User: Which surface of the target does this binder cover? The target is a CENP-V/GFA domain-containing protein from Alphaproteobacteria, possibly one domain of it, and the binder is a 65-residue minibinder.
Target sequence: MAEVINGGCHCGNITLHFNISGSFDELPIRACQCSFCRKHNVRATADPDGELQVHIKDKNKLSKYRFGLEITDFLVCKECGIYVAAVMEDPDNGMLLATCVVNALDIPDQNIKAPAAAHYEEETSIDRLQRRRKRWMRANFIE
Starting binder sequence: NNLTIEEVAQIMYDFFIKNGISPKEIERFFAYLIERAKASGDEEREKALRKIYALIARELGMYQP

Predicted structure:
Amino acid sequence: MAEVINGGCHCGNITLHFNISGSFDELPIRACQCSFCRKHNVRATADPDGELQVHIKDKNKLSKYRFGLEITDFLVCKECGIYVAAVMEDPDNGMLLATCVVNALDIPDQNIKAPAAAHYEEETSIDRLQRRRKRWMRANFIE
Amino acid sequence: NNLTIEEVAQIMYDFFIKNGISPKEIERFFAYLIERAKASGDEEREKALRKIYALIARELGMYQP
């Protein structure tokens, strides 16, 4: 049964529509331990069979932050500071892959299960792309 | 003369910084070595390379979700 969960940043500049093919409570919730994710206290998820639609009201207030290998856009609202999703372009087909920050979703916190810590420090870029193709979801900007 | 994983990582990190080797070049170098170890079935070498790489990548903020 399909499910749609809405979300976004605090000020409304970034809006998310998370289209889930099954049920949200079946999805794994992961807490990446990289320094960026730790500073944001990130809880993230994706449905490989679903999709994330991202709407931006004012593009000048969107930050597509990059660090390290600079292959991933971390979507942060410049106005209110909320980090909502990470997005990368699959280099082989140009499809956008995303993971969604659950903290930005309009879900009661009691309905969000405890995240599992995720440690990616031993991954090469080959490993990372393979993992993201398997676990992340397609994304579209719907401006 | 037996260097720890941490000591090897520090020596390599210092070399990379001194010589201006970029994060992308570092990642490509380790990816190449790790793939060679995997292809040869050398699990101990693969483990060591991954641990050395992880320490360097942590210092340079290279790993991501």
């Amino acid at each position: 049964m399909a499910e749609v969960i809405n979300g976004g940043c605090h000020c409304g500049n970034i809006t998310l529509h998370f289209n889930i093919s099954g049920s949200f409570d079946e999805l794994p919730i992961r807490a990446c331990q990289c320094s960026f994710c730790r500073k944001h206290n990130v809880r993230a998820t994706a449905d490989p069979d679903g999709e994330l639609q991202v709407h931006i009201k004012d593009k000048n207030k969107l930050s597509k932050y990059r660090f390290g290998l600079e292959i991933t856009d971390f979507l942060v609202c410049k106005e209110c500071g909320i980090y909502v999703a990470a997005v990368m372009e699959d280099p082989d087909n140009g499809m956008l892959l995303a993971t969604c920050v659950v903290n930005a979703l309009d879900i009661p916190d009691q309905n969000i299960k405890a995240p599992a810590a995720a440690h990616y420090e031993e991954e090469t870029s080959i490993d990372r792309l393979q993992r993201r193709r398997k676990r992340w979801m397609r994304a579209n900007f719907i401006e | 003369n037996n260097l720890t994983i941490e000591e090897v990582a520090q020596i390599m990190y210092d070399f990379f910084i001194k010589n201006g080797i970029s994060p992308k070049e570092i990642e490509r170098f380790f990816a190449y070595l790790i793939e060679r170890a995997k292809a040869s079935g050398d699990e101990e070498r693969e483990k060591a390379l991954r641990k050395i790489y992880a320490l360097i990548a942590r210092e340079l903020g290279m790993y991501q979700p």

Advisor: It covers a patch built from two target loops, Phe67 to Thr72 and Tyr120 to Thr124, together with the helix carrying Ser125 to Arg132 and a pocket lined by Cys32, Cys37 and Phe74. The patch is mixed: greasy at Leu69 and Phe74, acidic at Glu121, Glu122 and Asp127, basic at Arg128, Arg131 and Arg132. The binder meets it with its second and third helices and its C-terminal tail. Structures and binding outcomes alike are computational estimates from modelled interfaces; none has been measured.

User: The first candidate combines R50N, on binder helix 3, with Q64W, in the tail. How does it fare?

Advisor: Predicted affinity is much lower, so the starting design remains the parent. There, the binder's Arg50 hydrogen-bonds to the backbone of target Glu122 and forms a salt bridge with Asp127, while Gln64 hydrogen-bonds to Thr72 and the backbone of Phe67. The candidate has no reliable modelled placement, so its new contacts can't be read, nor the blame divided.

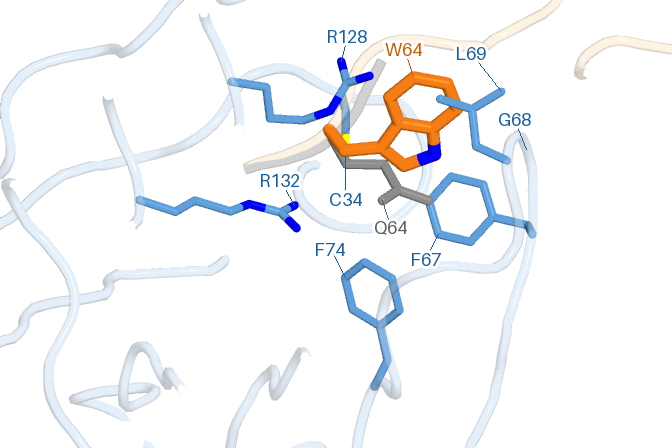
Q64W in close-up, with the old side chain gray, the new one orange, and target residues including Phe67, Phe74 and Arg128 blue. Each close-up shows one of several predicted models, with close polar atoms joined by dashes; the text goes by what most predictions agree on, which may be fewer bonds.

User: What about R50A on its own?

Advisor: That also gives a much lower predicted affinity, and the parent stays. Again the model offers no trustworthy pose. Alanine has no charge and cannot replace the salt bridge to the target's Asp127, which probably matters here.

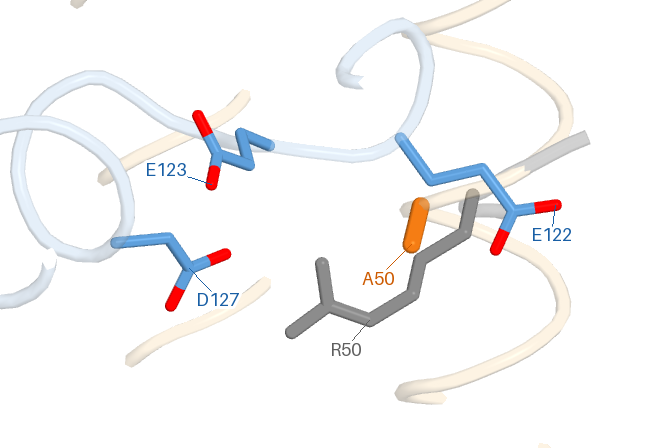
R50A in close-up, beside target residues Glu122, Glu123 and Asp127.

User: Next is P65G, at the binder's last residue. What does the parent's proline do there?

Advisor: Predicted affinity is lower with glycine, and the parent is kept. Pro65 fills the pocket of Cys32, Cys37 and Phe74, while its backbone hydrogen-bonds to Arg131 and Arg132. Gly65 keeps the backbone bonds but loses the pocket contacts. The likely cost is the missing side chain, even though the backbone of Gln64 gains a hydrogen bond to Arg128.

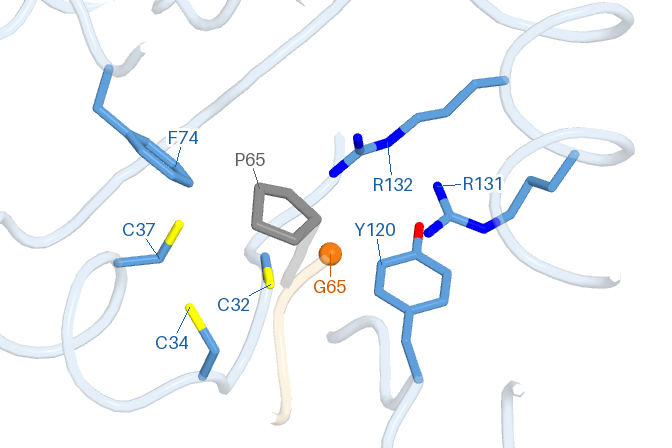
P65G in close-up, with target residues Cys32, Cys37, Phe74 and Arg131 among those drawn.

User: And a candidate pairing E27R, on helix 2, with P65V?

Advisor: Much lower predicted affinity; the parent is unchanged. The parent's Glu27 hydrogen-bonds to both the side chain and backbone of target Ser125 and rests against Leu69 and Thr124. E27R reverses its charge, but no dependable pose emerges, and the pair can't show which replacement does the harm.

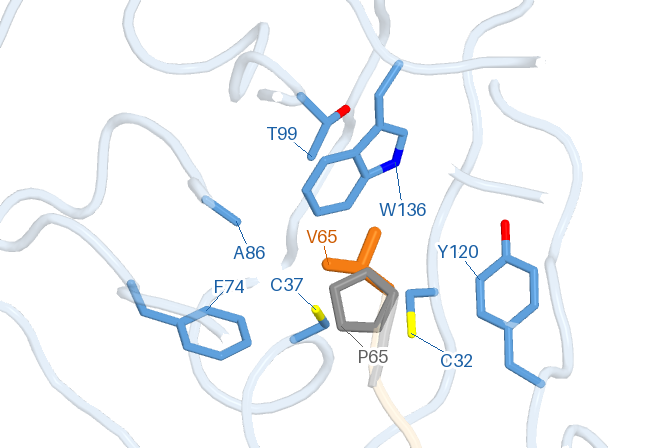
P65V in close-up, near target residues Cys32, Cys37, Phe74 and Trp136.

User: Now P23F, on helix 2, together with A54G, on helix 3?

Advisor: Predicted affinity is higher, and this candidate becomes the parent. Pro23 only grazes the target's Gly68 and Leu69, whereas Phe23 makes firm contact with both. At position 54, the contact with Glu121 and Glu122 thins to a graze. Met62 also reaches Gly68. The larger greasy surface at 23 may help, but the two replacements arrive together and neither can claim the gain.

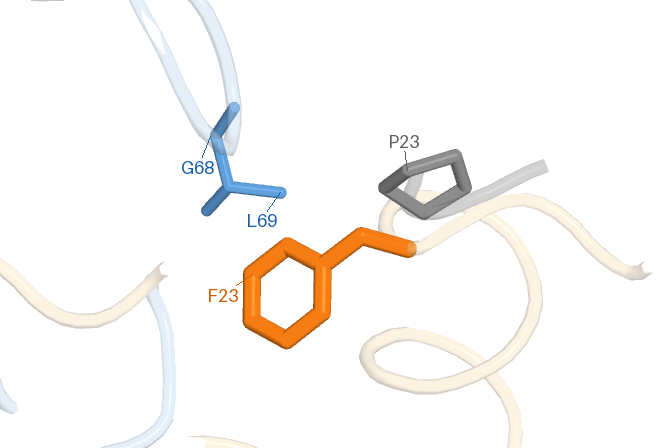
P23F in close-up, beside target residues Gly68 and Leu69.

User: With Phe23 and Gly54 in place, what does P65Q do?

Advisor: It lowers predicted affinity, so the parent holds. Gln65 still touches the target's Cys32 and Cys37, adds Tyr120 and a hydrogen bond to Tyr83, and keeps the backbone bonds to Arg131 and Arg132. It loses Phe74, however. A polar side chain may simply suit this largely greasy pocket less well than proline.

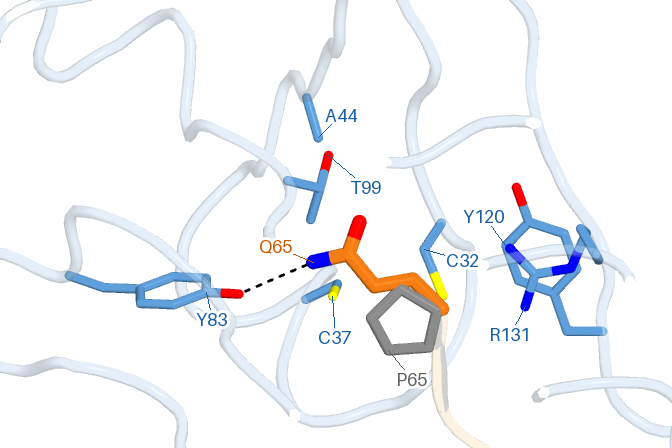
P65Q in close-up, with target residues Cys32, Cys37, Tyr83 and Tyr120 among those shown.

User: How about E27L?

Advisor: Predicted affinity falls a long way, and the parent remains. Leu27 still rests on the target's Leu69, but both hydrogen bonds to Ser125 are gone, along with Met62's contact with Gly68. Leucine's side chain cannot hydrogen-bond, which plausibly explains much of the drop.

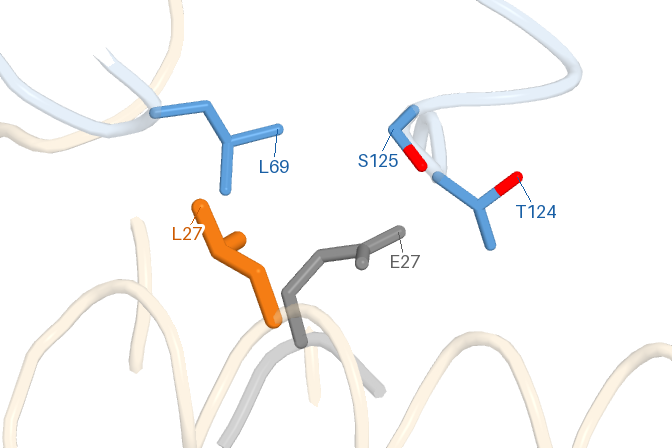
E27L in close-up, beside target residues Leu69, Thr124 and Ser125.

User: A31F puts a large ring in the middle of helix 2. What is the result?

Advisor: Predicted affinity is lower, and the parent carries on. Ala31 sits against the target's Thr124; Phe31 keeps that contact and adds Ile126. Meanwhile Glu27 loses its packing on Ser125, and Glu35 its packing on Ile126. The bulkier ring may be crowding its neighbours.

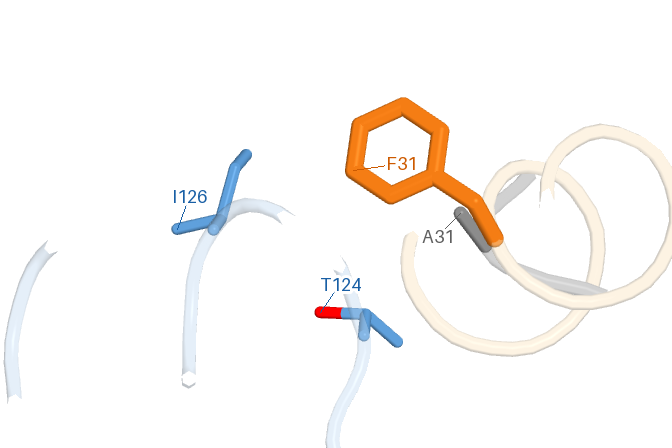
A31F in close-up, beside target residues Thr124 and Ile126.

User: Then F23Q with Y63K, the second of these in the tail?

Advisor: This pair brings a much lower predicted affinity, leaving the parent as it was. Gln23 keeps Gly68 but drops Leu69. Tyr63 had touched the target's Gln33, Cys34, Tyr120 and Glu121 and hydrogen-bonded to the backbones of Gln33 and Cys34; Lys63 retains only Cys34 and Glu121. Lysine lacks tyrosine's aromatic ring, a possible factor, though the two changes can't be separated.

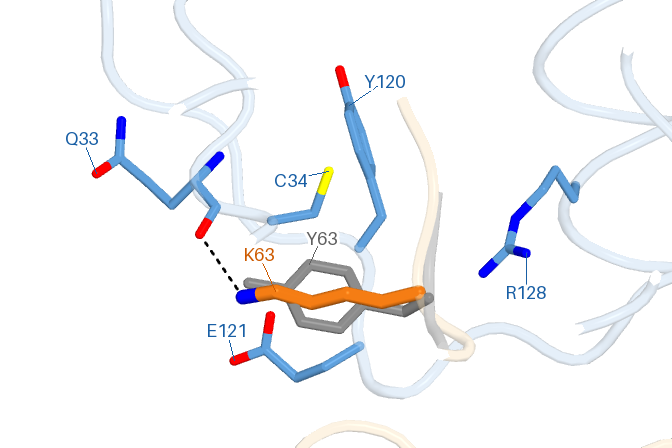
Y63K in close-up, with target residues Gln33, Cys34, Tyr120 and Glu121 among those drawn.

User: What happens with K51I, on helix 3?

Advisor: Predicted affinity is lower, so the parent stays. Both Lys51 and Ile51 merely brush the target's Glu122, and Pro65 even gains contact with Tyr120. The contacts don't explain the drop.

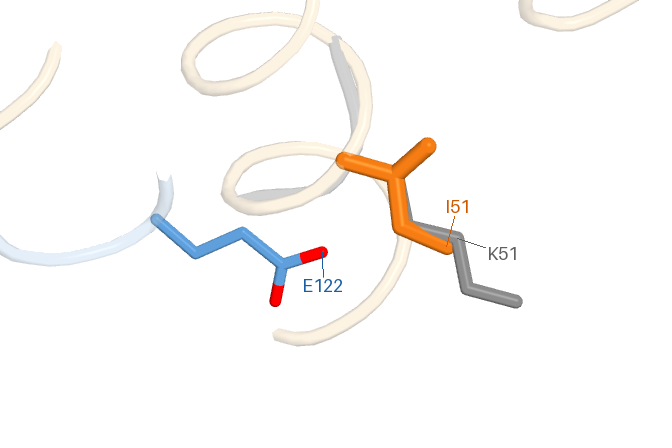
K51I in close-up, beside target residue Glu122.

User: E27D keeps the negative charge but shortens the side chain. Does that matter?

Advisor: It does: predicted affinity is higher, and Asp27 joins the parent. Asp27 preserves the contacts with the target's Leu69 and Ser125, including both hydrogen bonds. Tyr53 now touches Glu123 and Thr124, while Lys24, Glu35 and Tyr63 each lose a contact. The shorter acid may fit a little better, but the listed contacts don't settle why.

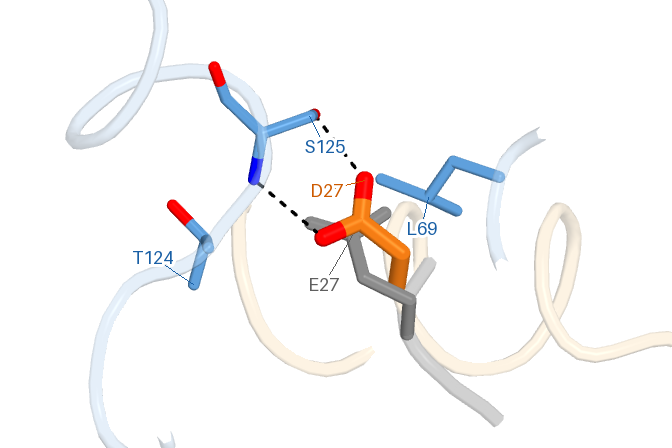
E27D in close-up, beside target residues Leu69, Thr124 and Ser125.

User: And M62L with P65V, both in the tail?

Advisor: The outcome is a lower predicted affinity; the parent is retained. Leu62 touches Gly68 and Leu69, and its backbone hydrogen-bonds to Arg128. Val65 keeps Cys32, Phe74 and the backbone bonds to Arg131 and Arg132, loses Cys37, and reaches Thr99 and Trp136. With so many contacts kept or gained, the interface offers no clear reason, and the pair hides which change costs more.

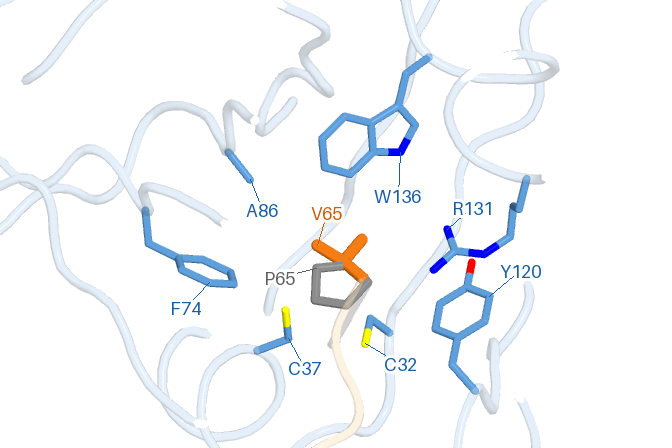
P65V in close-up, with target residues Cys32, Cys37, Phe74 and Trp136 among those shown.

User: Position 54 comes up again with G54N. What is its effect?

Advisor: Much lower predicted affinity, and Gly54 stays in the parent. Asn54 presses on the target's Glu121 and Glu122, which glycine only grazes. Yet Tyr53 loses Glu122, and Tyr63 loses Gln33 and Tyr120. The added bulk may disturb these neighbouring tyrosines.

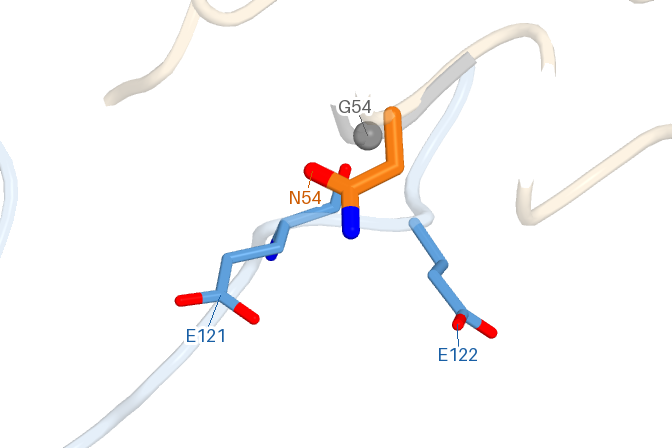
G54N in close-up, beside target residues Glu121 and Glu122.

User: What about F23V combined with K51L?

Advisor: Predicted affinity is about the same, and the parent is kept. Val23 still rests on the target's Leu69, as Phe23 does, and Leu51 only skims Glu122, like lysine. Lys24 gains a hydrogen bond to the backbone of Leu69, and Met62's backbone gains one to Arg128. A smaller greasy residue at 23 seems tolerable, at least in this pairing.

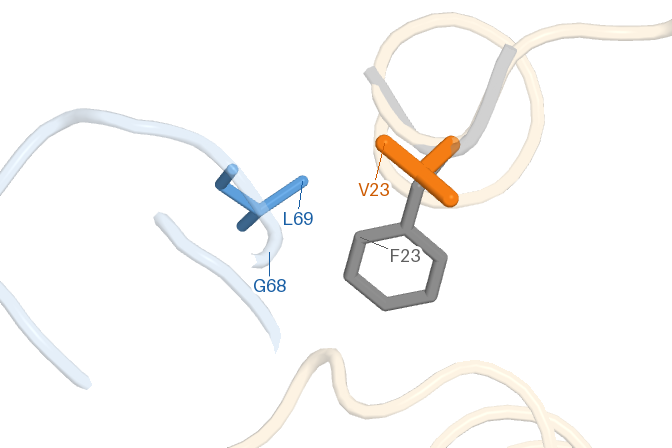
F23V in close-up, beside target residues Gly68 and Leu69.

User: And G61M with Y63K?

Advisor: That candidate has lower predicted affinity, so the parent continues. Met61 gains contact with the target's Phe67 and Gly68, but Lys63 holds nothing steadily. The whole pose shifts, and Arg50 loses its hydrogen bond to the backbone of Glu122 while Arg58 loses its salt bridge with Glu121. Losing the aromatic ring at 63 may contribute, but the shift and the pairing blur the cause.

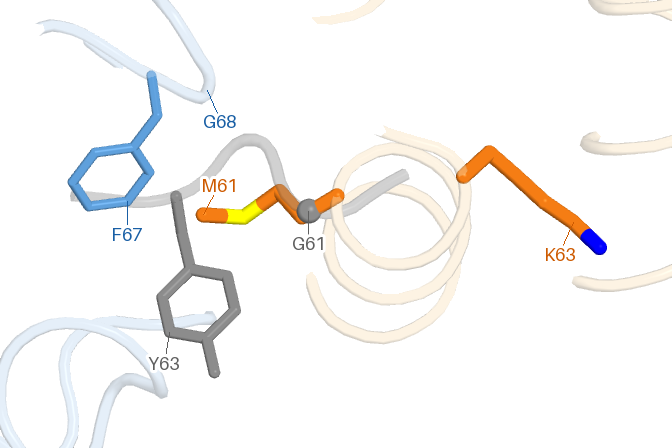
G61M and Y63K in close-up, with the old binder laid onto the new pose near target residues Phe67 and Gly68.

User: How does P65N compare?

Advisor: Its predicted affinity is lower, and Pro65 remains. Asn65 touches only Cys32 in the pocket, losing Cys37 and Phe74, although its backbone bonds to Arg131 and Arg132 persist. As with glutamine, polarity is a plausible handicap here.

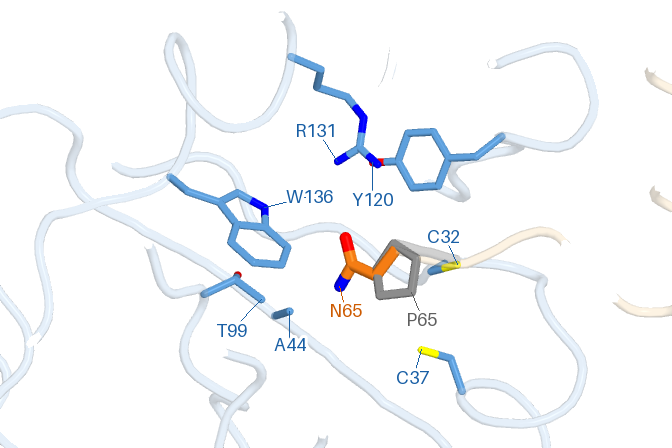
P65N in close-up, with target residues Cys32, Cys37 and Arg131 among those drawn.

User: Q64D places a negative charge in the tail. What does it meet?

Advisor: It meets two arginines, and predicted affinity is higher; Asp64 enters the parent. Gln64 had touched Phe67 and Phe74 and bonded to Thr72 and the backbone of Phe67. Asp64 gives up only that backbone bond, and adds salt bridges to the target's Arg128 and Arg132 plus a backbone hydrogen bond to Arg128. Opposite charges likely favor the change.

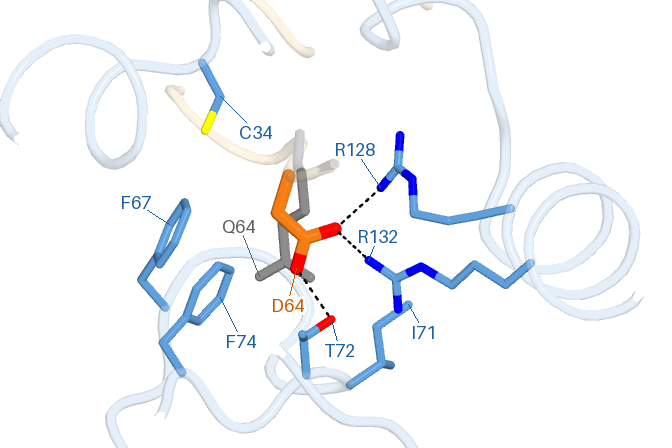
Q64D in close-up, with target residues Phe67, Thr72, Arg128 and Arg132 among those shown.

User: Would D64F work at the same spot, given Phe67 and Phe74 nearby?

Advisor: Predicted affinity is lower, so Asp64 stays. Phe64 touches Phe67, Gly68, Leu69 and Arg128, but loses Phe74, the hydrogen bond to Thr72 and both salt bridges. The lost charge probably outweighs the added greasy contact.

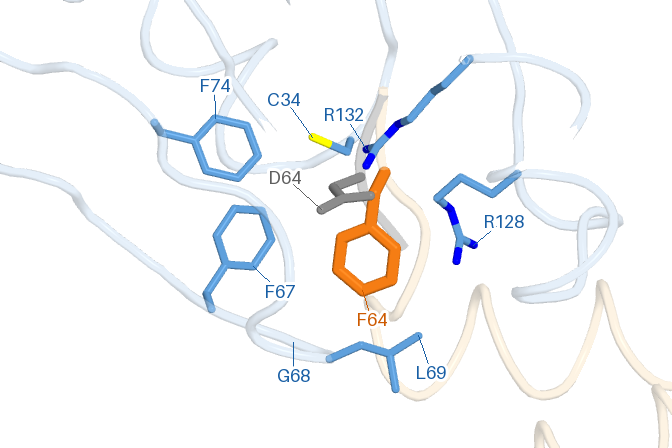
D64F in close-up, with target residues Phe67, Leu69, Phe74 and Arg128 among those drawn.

User: And K24M, on helix 2?

Advisor: Predicted affinity is essentially unchanged, and the parent keeps Lys24. Lysine hydrogen-bonds to the backbone of the target's Leu69; Met24 swaps that for greasy contact with the same residue. The two may roughly balance.

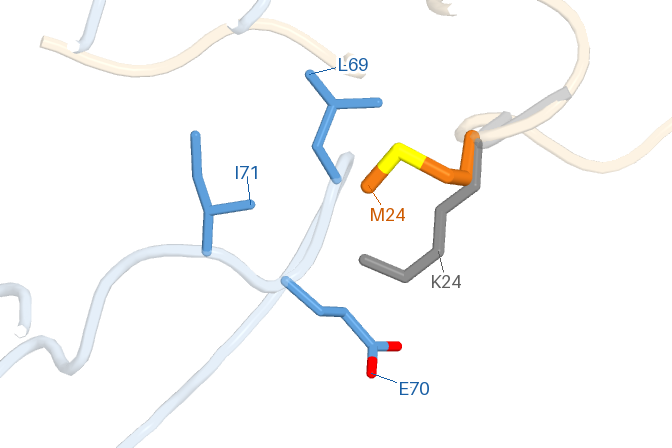
K24M in close-up, beside target residues Leu69, Glu70 and Ile71.

User: Which design is the overall best, then?

Advisor: The parent carrying P23F, E27D, A54G and Q64D, whose predicted affinity is much higher than the starting design's.
Final binder sequence: NNLTIEEVAQIMYDFFIKNGISFKEIDRFFAYLIERAKASGDEEREKALRKIYGLIARELGMYDP

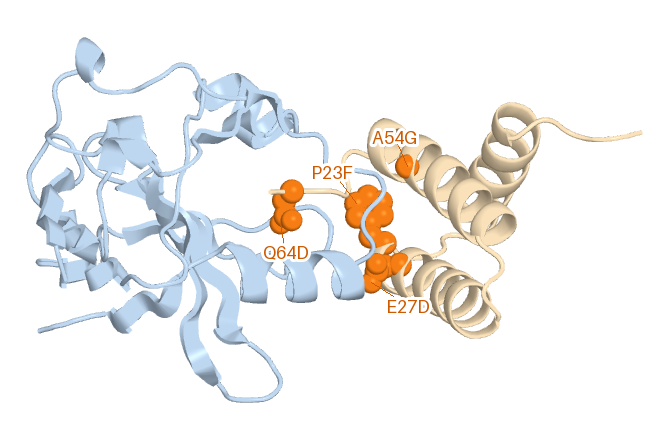
The whole final complex, with the target pale blue, the binder pale orange, and the side chains that differ from the start as orange spheres.

User: What does this target want from a binder?

Advisor: The predictions favor matching charge to each part of the patch. At 64, an acid facing Arg128 and Arg132 does better than glutamine or phenylalanine. At 27, a short acid bonding to Ser125 is best, and leucine is costly. At 50, arginine suits Glu122 and Asp127, and alanine is costly.

In the Cys32, Cys37 and Phe74 pocket, proline at 65 outdoes glycine, glutamine and asparagine; valine appears only in losing pairs. Tyrosine at 63 looks worth keeping, though lysine is tried only alongside other changes.

Small residues suit 31 and 54, where phenylalanine and asparagine, respectively, lower predicted affinity. Position 23 seems to accept phenylalanine or valine against Leu69, but both are seen only in pairs. Position 24 tolerates lysine or methionine. Position 51 stays uncertain: isoleucine hurts alone, while leucine appears only in a neutral pair.

What to avoid is removing a charge that has an opposite partner, putting polar groups in the proline pocket, and adding bulk where the helices sit close. More contacts alone don't ensure a better prediction.